# Exploring a nanobody's interface with a STAS domain

The target is a STAS domain-containing protein from Uliginosibacterium: MPVRRLKVCEALTIHHVHELAPELIAAACSGDTLKIDLSGVERIDSAGLQLLALLQREAGECQTRLEFENPSPAVTDLVGFYRLHSVLEGTAGQLRA

The starting nanobody, numbered sequentially rather than by an antibody scheme: QVQLQESGGGLVQAGGSLRLSCAASGITLSNNTIAWYRQTPGKQRERIAIILLDGSIEYVDSVKGRFTISRDDAKNTMYLQMNSLIPEDTAVYYCNLRAHRRYIVELFWGRGTQVTVSS

Folding the sequences together gives this model.
Amino acid sequence: MPVRRLKVCEALTIHHVHELAPELIAAACSGDTLKIDLSGVERIDSAGLQLLALLQREAGECQTRLEFENPSPAVTDLVGFYRLHSVLEGTAGQLRA
Amino acid sequence: QVQLQESGGGLVQAGGSLRLSCAASGITLSNNTIAWYRQTPGKQRERIAIILLDGSIEYVDSVKGRFTISRDDAKNTMYLQMNSLIPEDTAVYYCNLRAHRRYIVELFWGRGTQVTVSS
């Protein structure tokens, strides 16, 4: 229905993900269109990447159209390192399991 | 449901003035960042005026001295007073509210109002 637009203004690391997760998961389960701006994420680790992956999974289960926007260099570098570009794009493409 | 609705746009002669209004519902303007943006076809949306959380106000150089951003918290409405308008001010004007939470900012936009400045 409405488009929600959130910007993450903190590092996505093991130290912060537990404080960020409840609000982001709730938004991902709303069934709305959700756009999350990642330009302010200057640091990210594997825990942060796992949170992004969880958000994509929850959005799919809740019929929320989730889009990550403007990933910072830190985010793009980590996603590239683990070869997990689908986390940023979701499974909205034509890929099949 | 949060809504922002602009009004006050229209056609005006160069040198003239307009006052844009943006009424908010579902959220209060107080304790949030508010701004005006504008967009011309083929260009990215540009922030032209902002009131920050501490109450400080910033303008882009192209509108300084001609435009004034303000708000009326009792009416839950923000304004843009536009004086000495020139044809280059022709654009769709959008109000914007940034709702600050601990580690996340939620952004809300109005639908826009057209301002056309004829020579």
């Amino acid at each position: 229905m409405p488009v929600r637009r959130l910007k993450v203004c903190e590092a996505l690391t093991i130290h912060h993900v537990h404080e960020l997760a409840p609000e982001l998961i709730a938004a991902a389960c709303s069934g709305d269109t959700l756009k999350i701006d990642l330009s302010g994420v200057e640091r990210i680790d594997s825990a942060g990447l796992q949170l992004l992956a969880l958000l994509q999974r929850e959005a799919g289960e809740c019929q929320t159209r989730l889009e990550f926007e403007n990933p910072s260099p830190a985010v793009t570098d980590l996603v590239g390192f683990y070869r997990l570009h689908s986390v940023l794009e979701g499974t909205a493409g034509q890929l099949r399991a | 449901q949060v809504q922002l609705q602009e009004s006050g746009g229209g056609l005006v002669q160069a040198g003239g003035s307009l006052r844009l209004s943006c009424a908010a519902s579902g959220i209060t303007l107080s304790n949030n960042t508010i701004a005006w943006y504008r967009q011309t076809p083929g260009k990215q949306r540009e922030r032209i005026a902002i009131i920050l959380l501490d109450g400080s106000i910033e303008y882009v150089d192209s509108v300084k001295g001609r435009f004034t951003i303000s708000r009326d918290d009792a009416k839950n409405t923000m304004y843009l007073q536009m004086n000495s308008l020139i044809p280059e001010d022709t654009a769709v004007y959008y109000c914007n509210l940034r709702a600050h939470r601990r580690y996340i900012v939620e952004l809300f936009w109005g639908r826009g109002t057209q301002v056309t400045v004829s020579s």

Every structure and binding outcome described here is a computational prediction, not a measurement.

## CDR3 along the target's strand

The first mutant makes two changes in the binder's CDR3 loop, Y103G and V105S. Y103 lies against target E10, E19 and L20 and hydrogen-bonds to E19, while V105 touches target C9. In this variant, the predicted interaction is strengthened, and it becomes the template, the design that subsequent mutants are built on and compared with.

The side-chain contacts disappear, but G103 and S105 keep their backbone hydrogen bonds to target C9 and K7. Lost contacts do not explain a gain, though smaller residues may let the two backbones pair more comfortably.

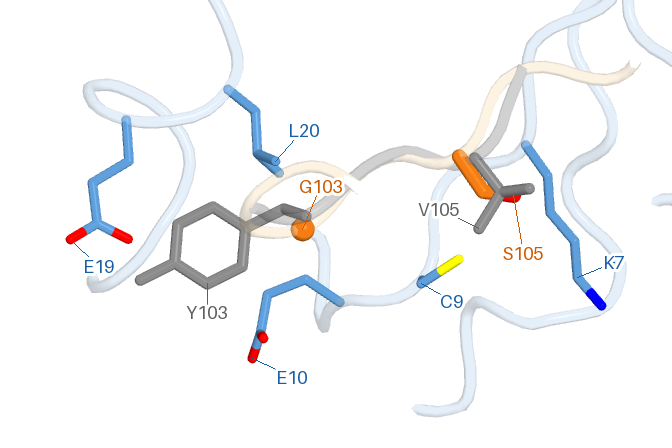
Y103G and V105S near target K7, C9, E10, E19 and L20, with old side chains gray, new ones orange and target residues blue. Dashes in these pictures mark polar contacts in a single prediction; some don't hold up in repeat predictions, and the text doesn't count them.

Next come G103V, I104Q and E106T. G103 bonds to the backbone of target C9, I104 nestles among target L6, L20, E23 and L24, and E106 forms a salt bridge with target R4 while touching L6. The probable effect on binding is a large impairment. The model cannot place this binder reliably. Putting a polar amide among leucines and removing a salt bridge could both contribute.

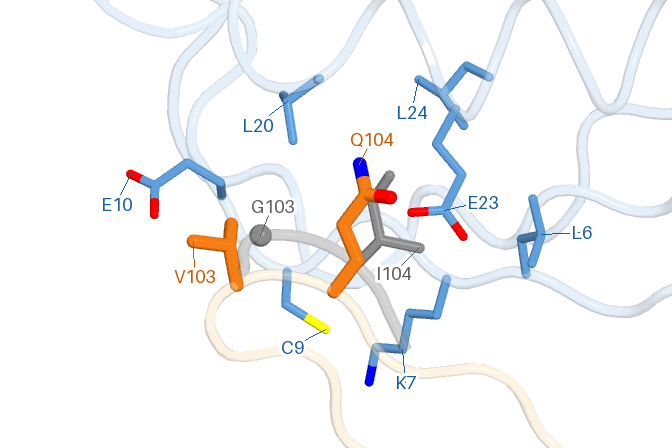
G103V and I104Q laid onto the template's pose, near target L6, C9, L20, E23 and L24.

R98I, G103P and E106L replace an arginine that grazes target K7, the glycine beside target C9 and the glutamate paired with target R4. This mutant is predicted to bind far more loosely.

P103 keeps the backbone bond and meets target E10, E19 and L20. Binder R102 gains a salt bridge to target E10, and binder L107 reaches target K7 and D37. However, I98 and L106 only brush the target. The added contacts apparently cannot make up for losing the glutamate, the glycine's flexibility, or both.

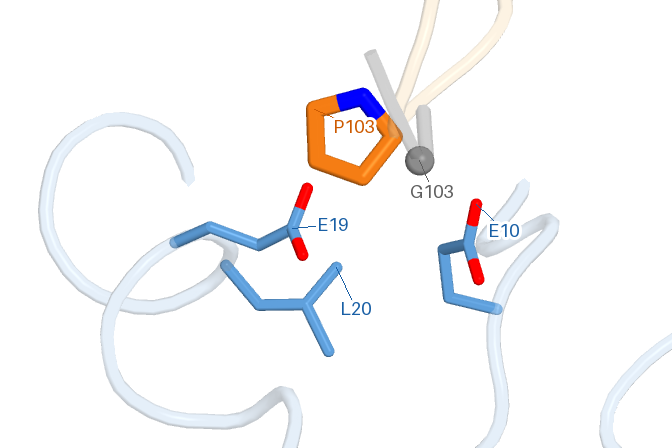
G103P beside target E10, E19 and L20.

G103N, S105R and L107Y alter the residues whose backbones pair with target C9, K7 and R5, respectively. L107 also leans on that arginine. With these changes, the modelled interaction is weakened.

The backbone bonds survive, N103 hydrogen-bonds to target E19, and Y107 rests on target K7. R105 touches target C9 but brings its positive charge close to target K7, so repulsion may be part of the cost.

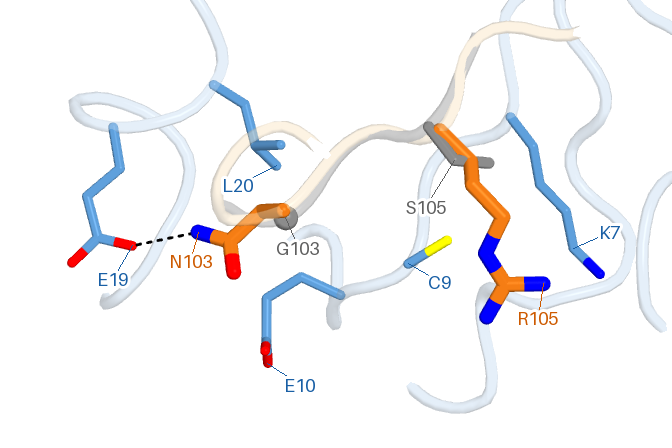
G103N and S105R with target K7, C9, E10, E19 and L20.

## The leucine patch and its acidic rim

E58D shortens a CDR2 residue that has no lasting contact with the target, and I104L reshapes the side chain lying on target L6, L20, E23 and L24. For predicted binding, the pair is probably a wash, and neither change is kept.

D58 stays out of the interface, while L104 trades target L6 for V8 and retains its other neighbors. The patch seems able to accommodate another hydrophobic side chain of the same size.

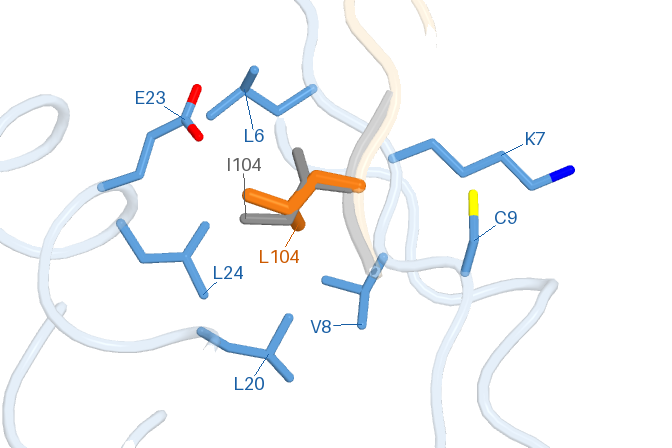
I104L among target L6, V8, L20, E23 and L24.

R98V and G103R change the binder's glancing contact with target K7 and the glycine bonded to target C9. The computed result is a looser binder.

V98 makes no steady contact. R103 keeps the backbone bond, lies along target E10, E19 and L20, and forms a salt bridge with E19. An exposed charge pair may earn too little to pay for displacing water and immobilizing a long side chain, although the loss of R98 could also matter.

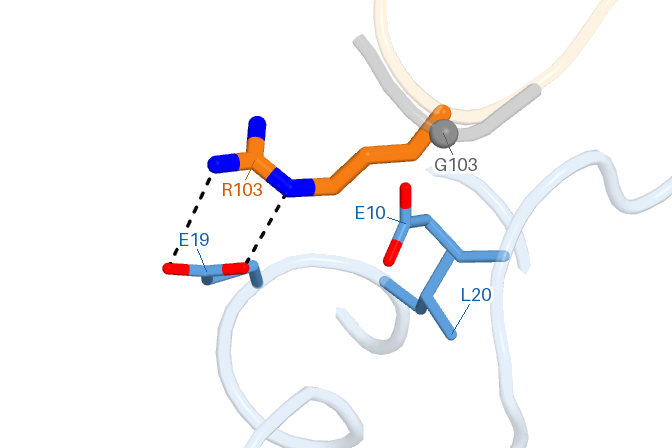
G103R beside target E10, E19 and L20.

I104T and L107Q put polar residues in place of the isoleucine on the target's leucine patch and the leucine against target R5. In this variant, the predicted interaction is weakened.

T104 touches and hydrogen-bonds to target E23 but loses the packing against target L6, L20 and L24. Q107 keeps only its backbone bond. The new hydrogen bond is probably a poor exchange for shielding those leucines from water.

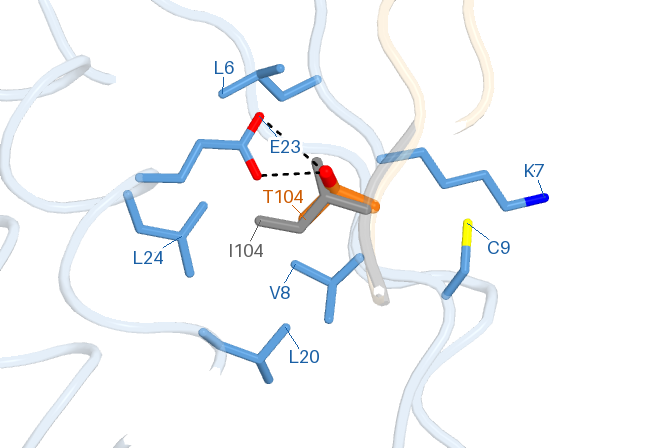
I104T with target L6, L20, E23 and L24.

R101E reverses the charge of a binder residue that forms a salt bridge with target E23 and sits near target R4. It is joined by I104R, at the position covering the leucine patch. The likely effect on binding is a severe impairment, and no dependable bound arrangement emerges. In the template's geometry, E101 would face another acid and R104 would carry a charge onto a greasy surface, either of which could be costly.

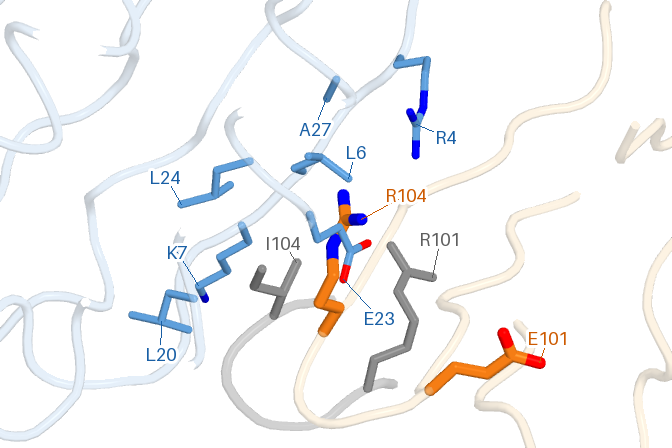
R101E and I104R laid onto the template's pose, near target R4, L6, L20, E23 and L24.

R98K and G103K place lysines where the binder skims target K7 and pairs with the backbone of target C9. This mutant is expected to hold the target much more loosely.

K98 now sits close to the like charge of target K7. K103 keeps its backbone bond and touches target E10, E19 and L20 without forming a salt bridge. Repulsion at one site and a poorly compensated charge at the other may add up.

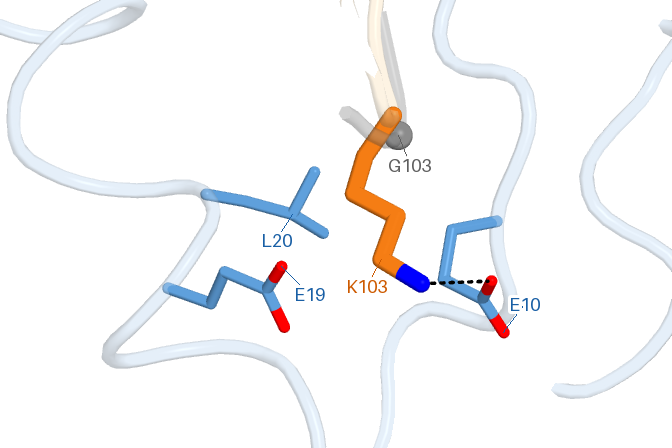
G103K beside target E10, E19 and L20.

## Around target R4 and R5

E106Y and L107F introduce aromatic rings in place of the glutamate that pairs with target R4 and the leucine resting on target R5. Here the predicted interaction is greatly weakened. The modelled complex is too uncertain to show new contacts, but tyrosine cannot supply glutamate's negative charge, and adjacent rings may crowd the target's strand.

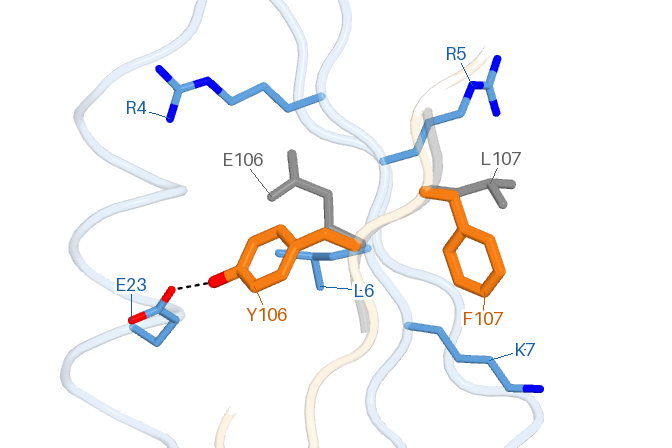
E106Y and L107F with target R4, R5, L6 and K7.

R101N and E106P replace the binder's salt-bridge partners for target E23 and R4. The computed verdict is a probable major impairment, with no trustworthy placement of the binder. Neither new residue is charged, and proline also restricts the backbone, which may disturb the pairing on either side of it.

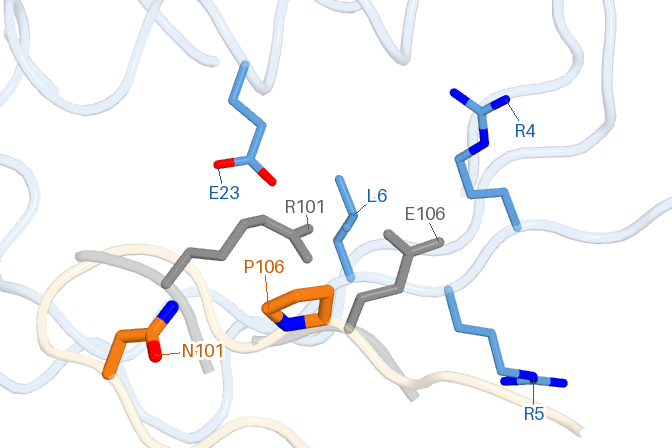
R101N and E106P with target R4, R5, L6 and E23.

I104V, E106M and L107F put different hydrophobic residues at the positions facing the target's leucine patch, R4 and R5. The mutant is predicted to bind far more loosely, and its position on the target is unresolved. Methionine has roughly glutamate's reach without its charge, so the missing salt bridge is again a suspect, though the other changes may share the blame.

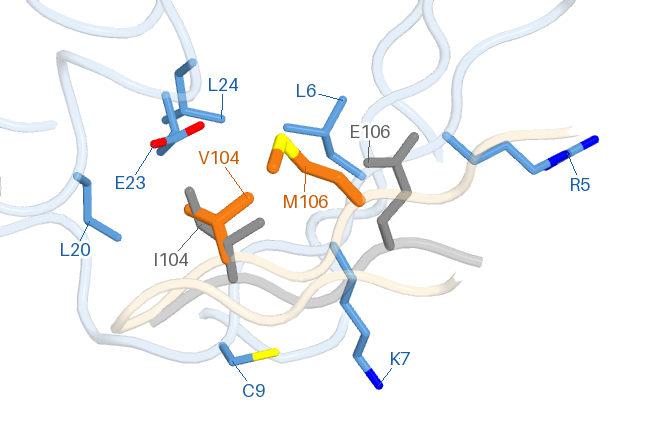
I104V and E106M near target R5, L6, L20, E23 and L24.

## Both ends of the paired segment

G103R, S105G and E106P affect the residues bonded to the backbone of target C9 and K7, along with the partner of target R4. In this variant, the modelled interaction is sharply weakened. There is no reliable structure to inspect. Besides the lost charge, a glycine followed by proline may pull the loop out of the extended shape that strand pairing needs.

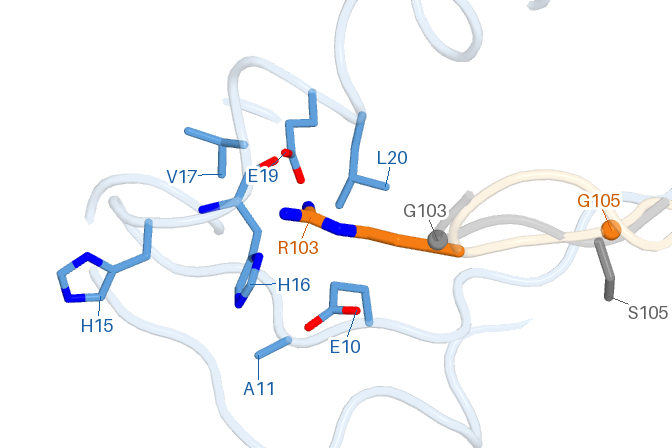
G103R and S105G laid onto the template's pose, near target E10, H16, E19 and L20.

G103L and L107N sit at opposite ends of the paired segment, where glycine bonds to target C9 and leucine lies against target R5. The probable effect on binding is an impairment.

Both backbone bonds persist. L103 reaches target H16, E19 and L20, while N107 gives up the packing on target R5. Once more, extra contact at binder position 103 accompanies a poorer prediction, suggesting that glycine's small size or flexibility is worth more.

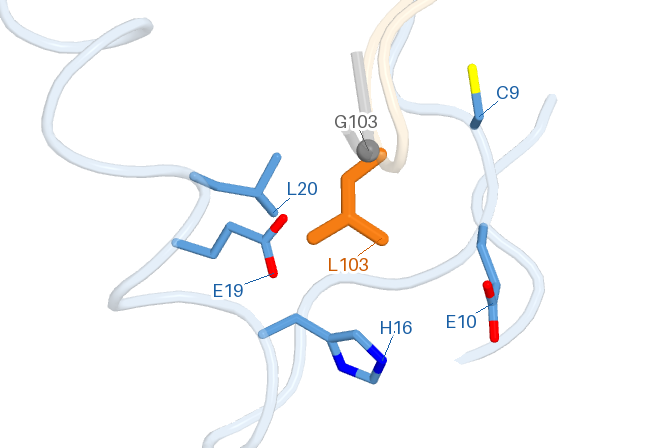
G103L with target C9, E10, H16, E19 and L20.

The next mutant combines R102K, I104V and L107Y. In the template, R102 lightly brushes target E19 and L20, I104 covers the leucine patch, and L107 rests on target R5. It is predicted to bind about as well as the template, which stays in place.

K102 grazes target L20, V104 packs against only target L6 and E23, and Y107 keeps its backbone bond while leaning on target K7. Valine thus seems tolerable at 104, as does a ring at 107. That points toward E106M as the main problem in the earlier mutant containing I104V.

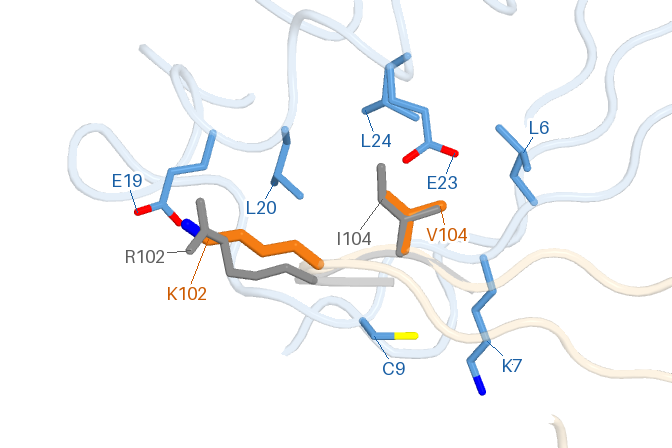
I104V and R102K near target L6, E19, L20, E23 and L24.

E106P and L107I change the glutamate contacting target R4 and L6, and the leucine beside target R5. With this pair, the predicted interaction is much weaker, and the binder finds no convincing position. Leucine to isoleucine is a modest swap, so proline's missing charge and constrained backbone are the likelier cause.

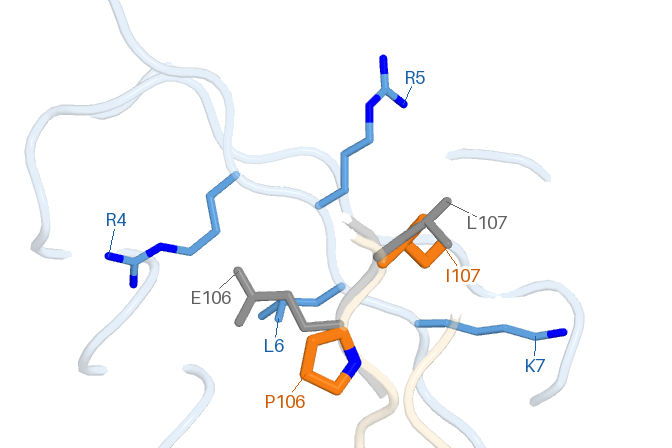
E106P and L107I with target R4, R5, L6 and K7.

R102D and E106W replace the arginine that skims target E19 and L20 and the glutamate that pairs with target R4. The expected effect is a large loss of binding. The model leaves the new contacts undetermined. Tryptophan cannot preserve the salt bridge, and D102 might also be repelled by target E19.

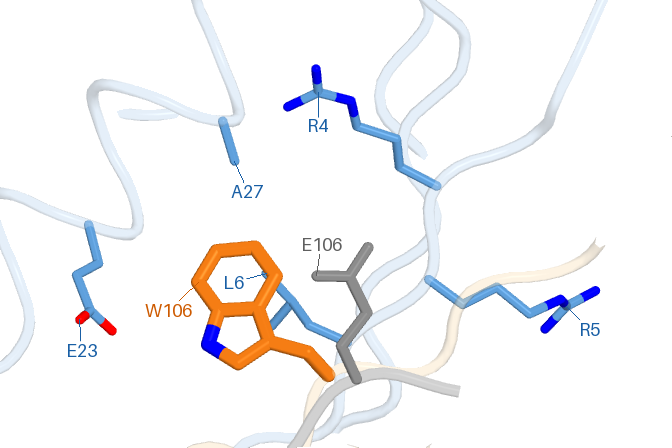
E106W near target R4, R5, L6, E23 and A27.

S105Y and L107Q alter the residues whose backbones bond to target K7 and R5, with the leucine also packing against R5. This mutant is computed to bind far more loosely.

Y105 keeps its bond and presses against target K7, and binder E106 gains packing on target R4. Q107, however, loses its backbone bond and hardly reaches target R5. Glutamine kept that bond when paired with I104T, so the bulky tyrosine may be shifting the segment.

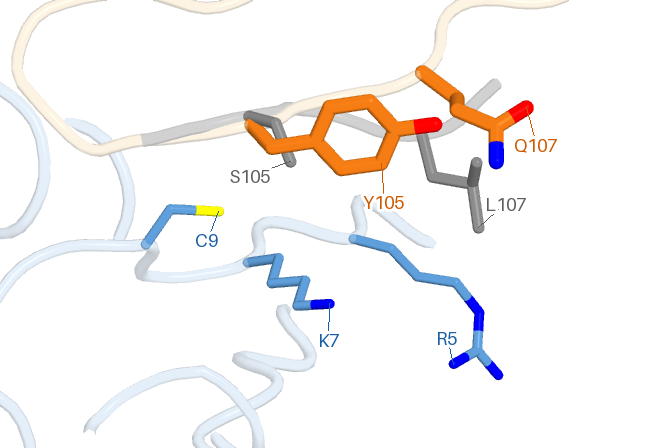
S105Y and L107Q with target R5, K7 and C9.

S56R, A99E and L107S span two loops. Neither S56 in CDR2 nor A99 in CDR3 touches the target consistently, while L107 both bonds to and leans on target R5. The prediction is a probable improvement in binding, and this mutant becomes the template.

R56 and E99 still make no steady target contact, and S107 keeps just the backbone bond. These contacts do not explain the gain, and no single change can take the credit.

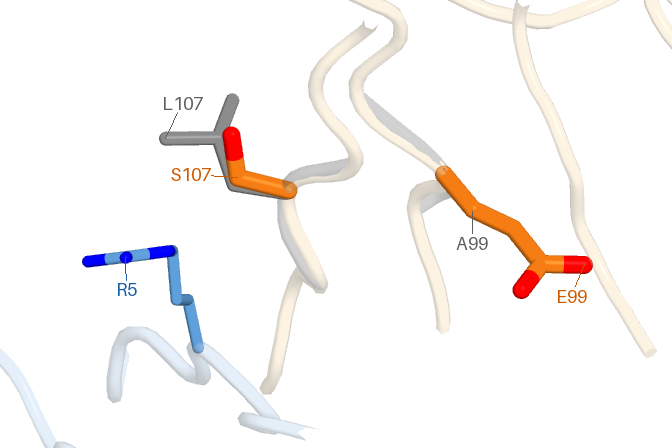
L107S and A99E, shown with target R5.

## The interface as a whole

The best design by predicted binding carries S56R, A99E, Y103G, V105S and L107S: QVQLQESGGGLVQAGGSLRLSCAASGITLSNNTIAWYRQTPGKQRERIAIILLDGRIEYVDSVKGRFTISRDDAKNTMYLQMNSLIPEDTAVYYCNLREHRRGISESFWGRGTQVTVSS

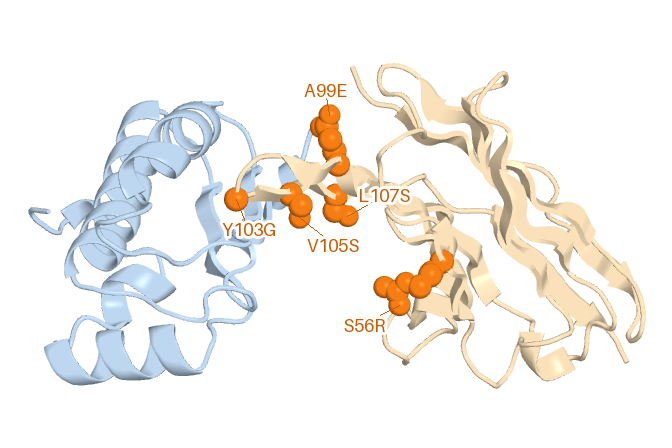
The final complex, with the target pale blue, the binder pale orange and side chains that differ from the start as orange spheres.

This interface is modelled with moderate confidence. Because every mutant combines changes, the preferences at individual positions are inferences.

The predictions favor a CDR3 that runs alongside the target's strand and the start of the following loop, with binder positions 103, 105 and 107 making backbone hydrogen bonds to target C9, K7 and R5. Glycine, serine and serine make the best combination tried. Every mutant with a side chain restored at 103 fares worse, even when it gains contacts, as do those with arginine or tyrosine at 105. Position 107 appears more forgiving, provided its backbone stays paired.

Between those positions, the side chains seem to do the work. Binder position 104 favors an aliphatic residue against target L6, L20 and L24: isoleucine is retained, and leucine and valine appear tolerable. Position 106 favors glutamate opposite target R4, and every mutant that replaces it is predicted to bind far more weakly. On the target's acidic helix, binder R101 forms a salt bridge with E23. Binder R102 pairs with target E19 in the final model, although the evidence that either arginine is required is thinner.

The predictions therefore favor keeping the backbone pairing, the hydrophobic anchor and the complementary charges around it. They argue against bulk at binder positions 103 and 105, polar or charged residues at 104, giving up the glutamate at 106, and moving positive charge closer to target K7.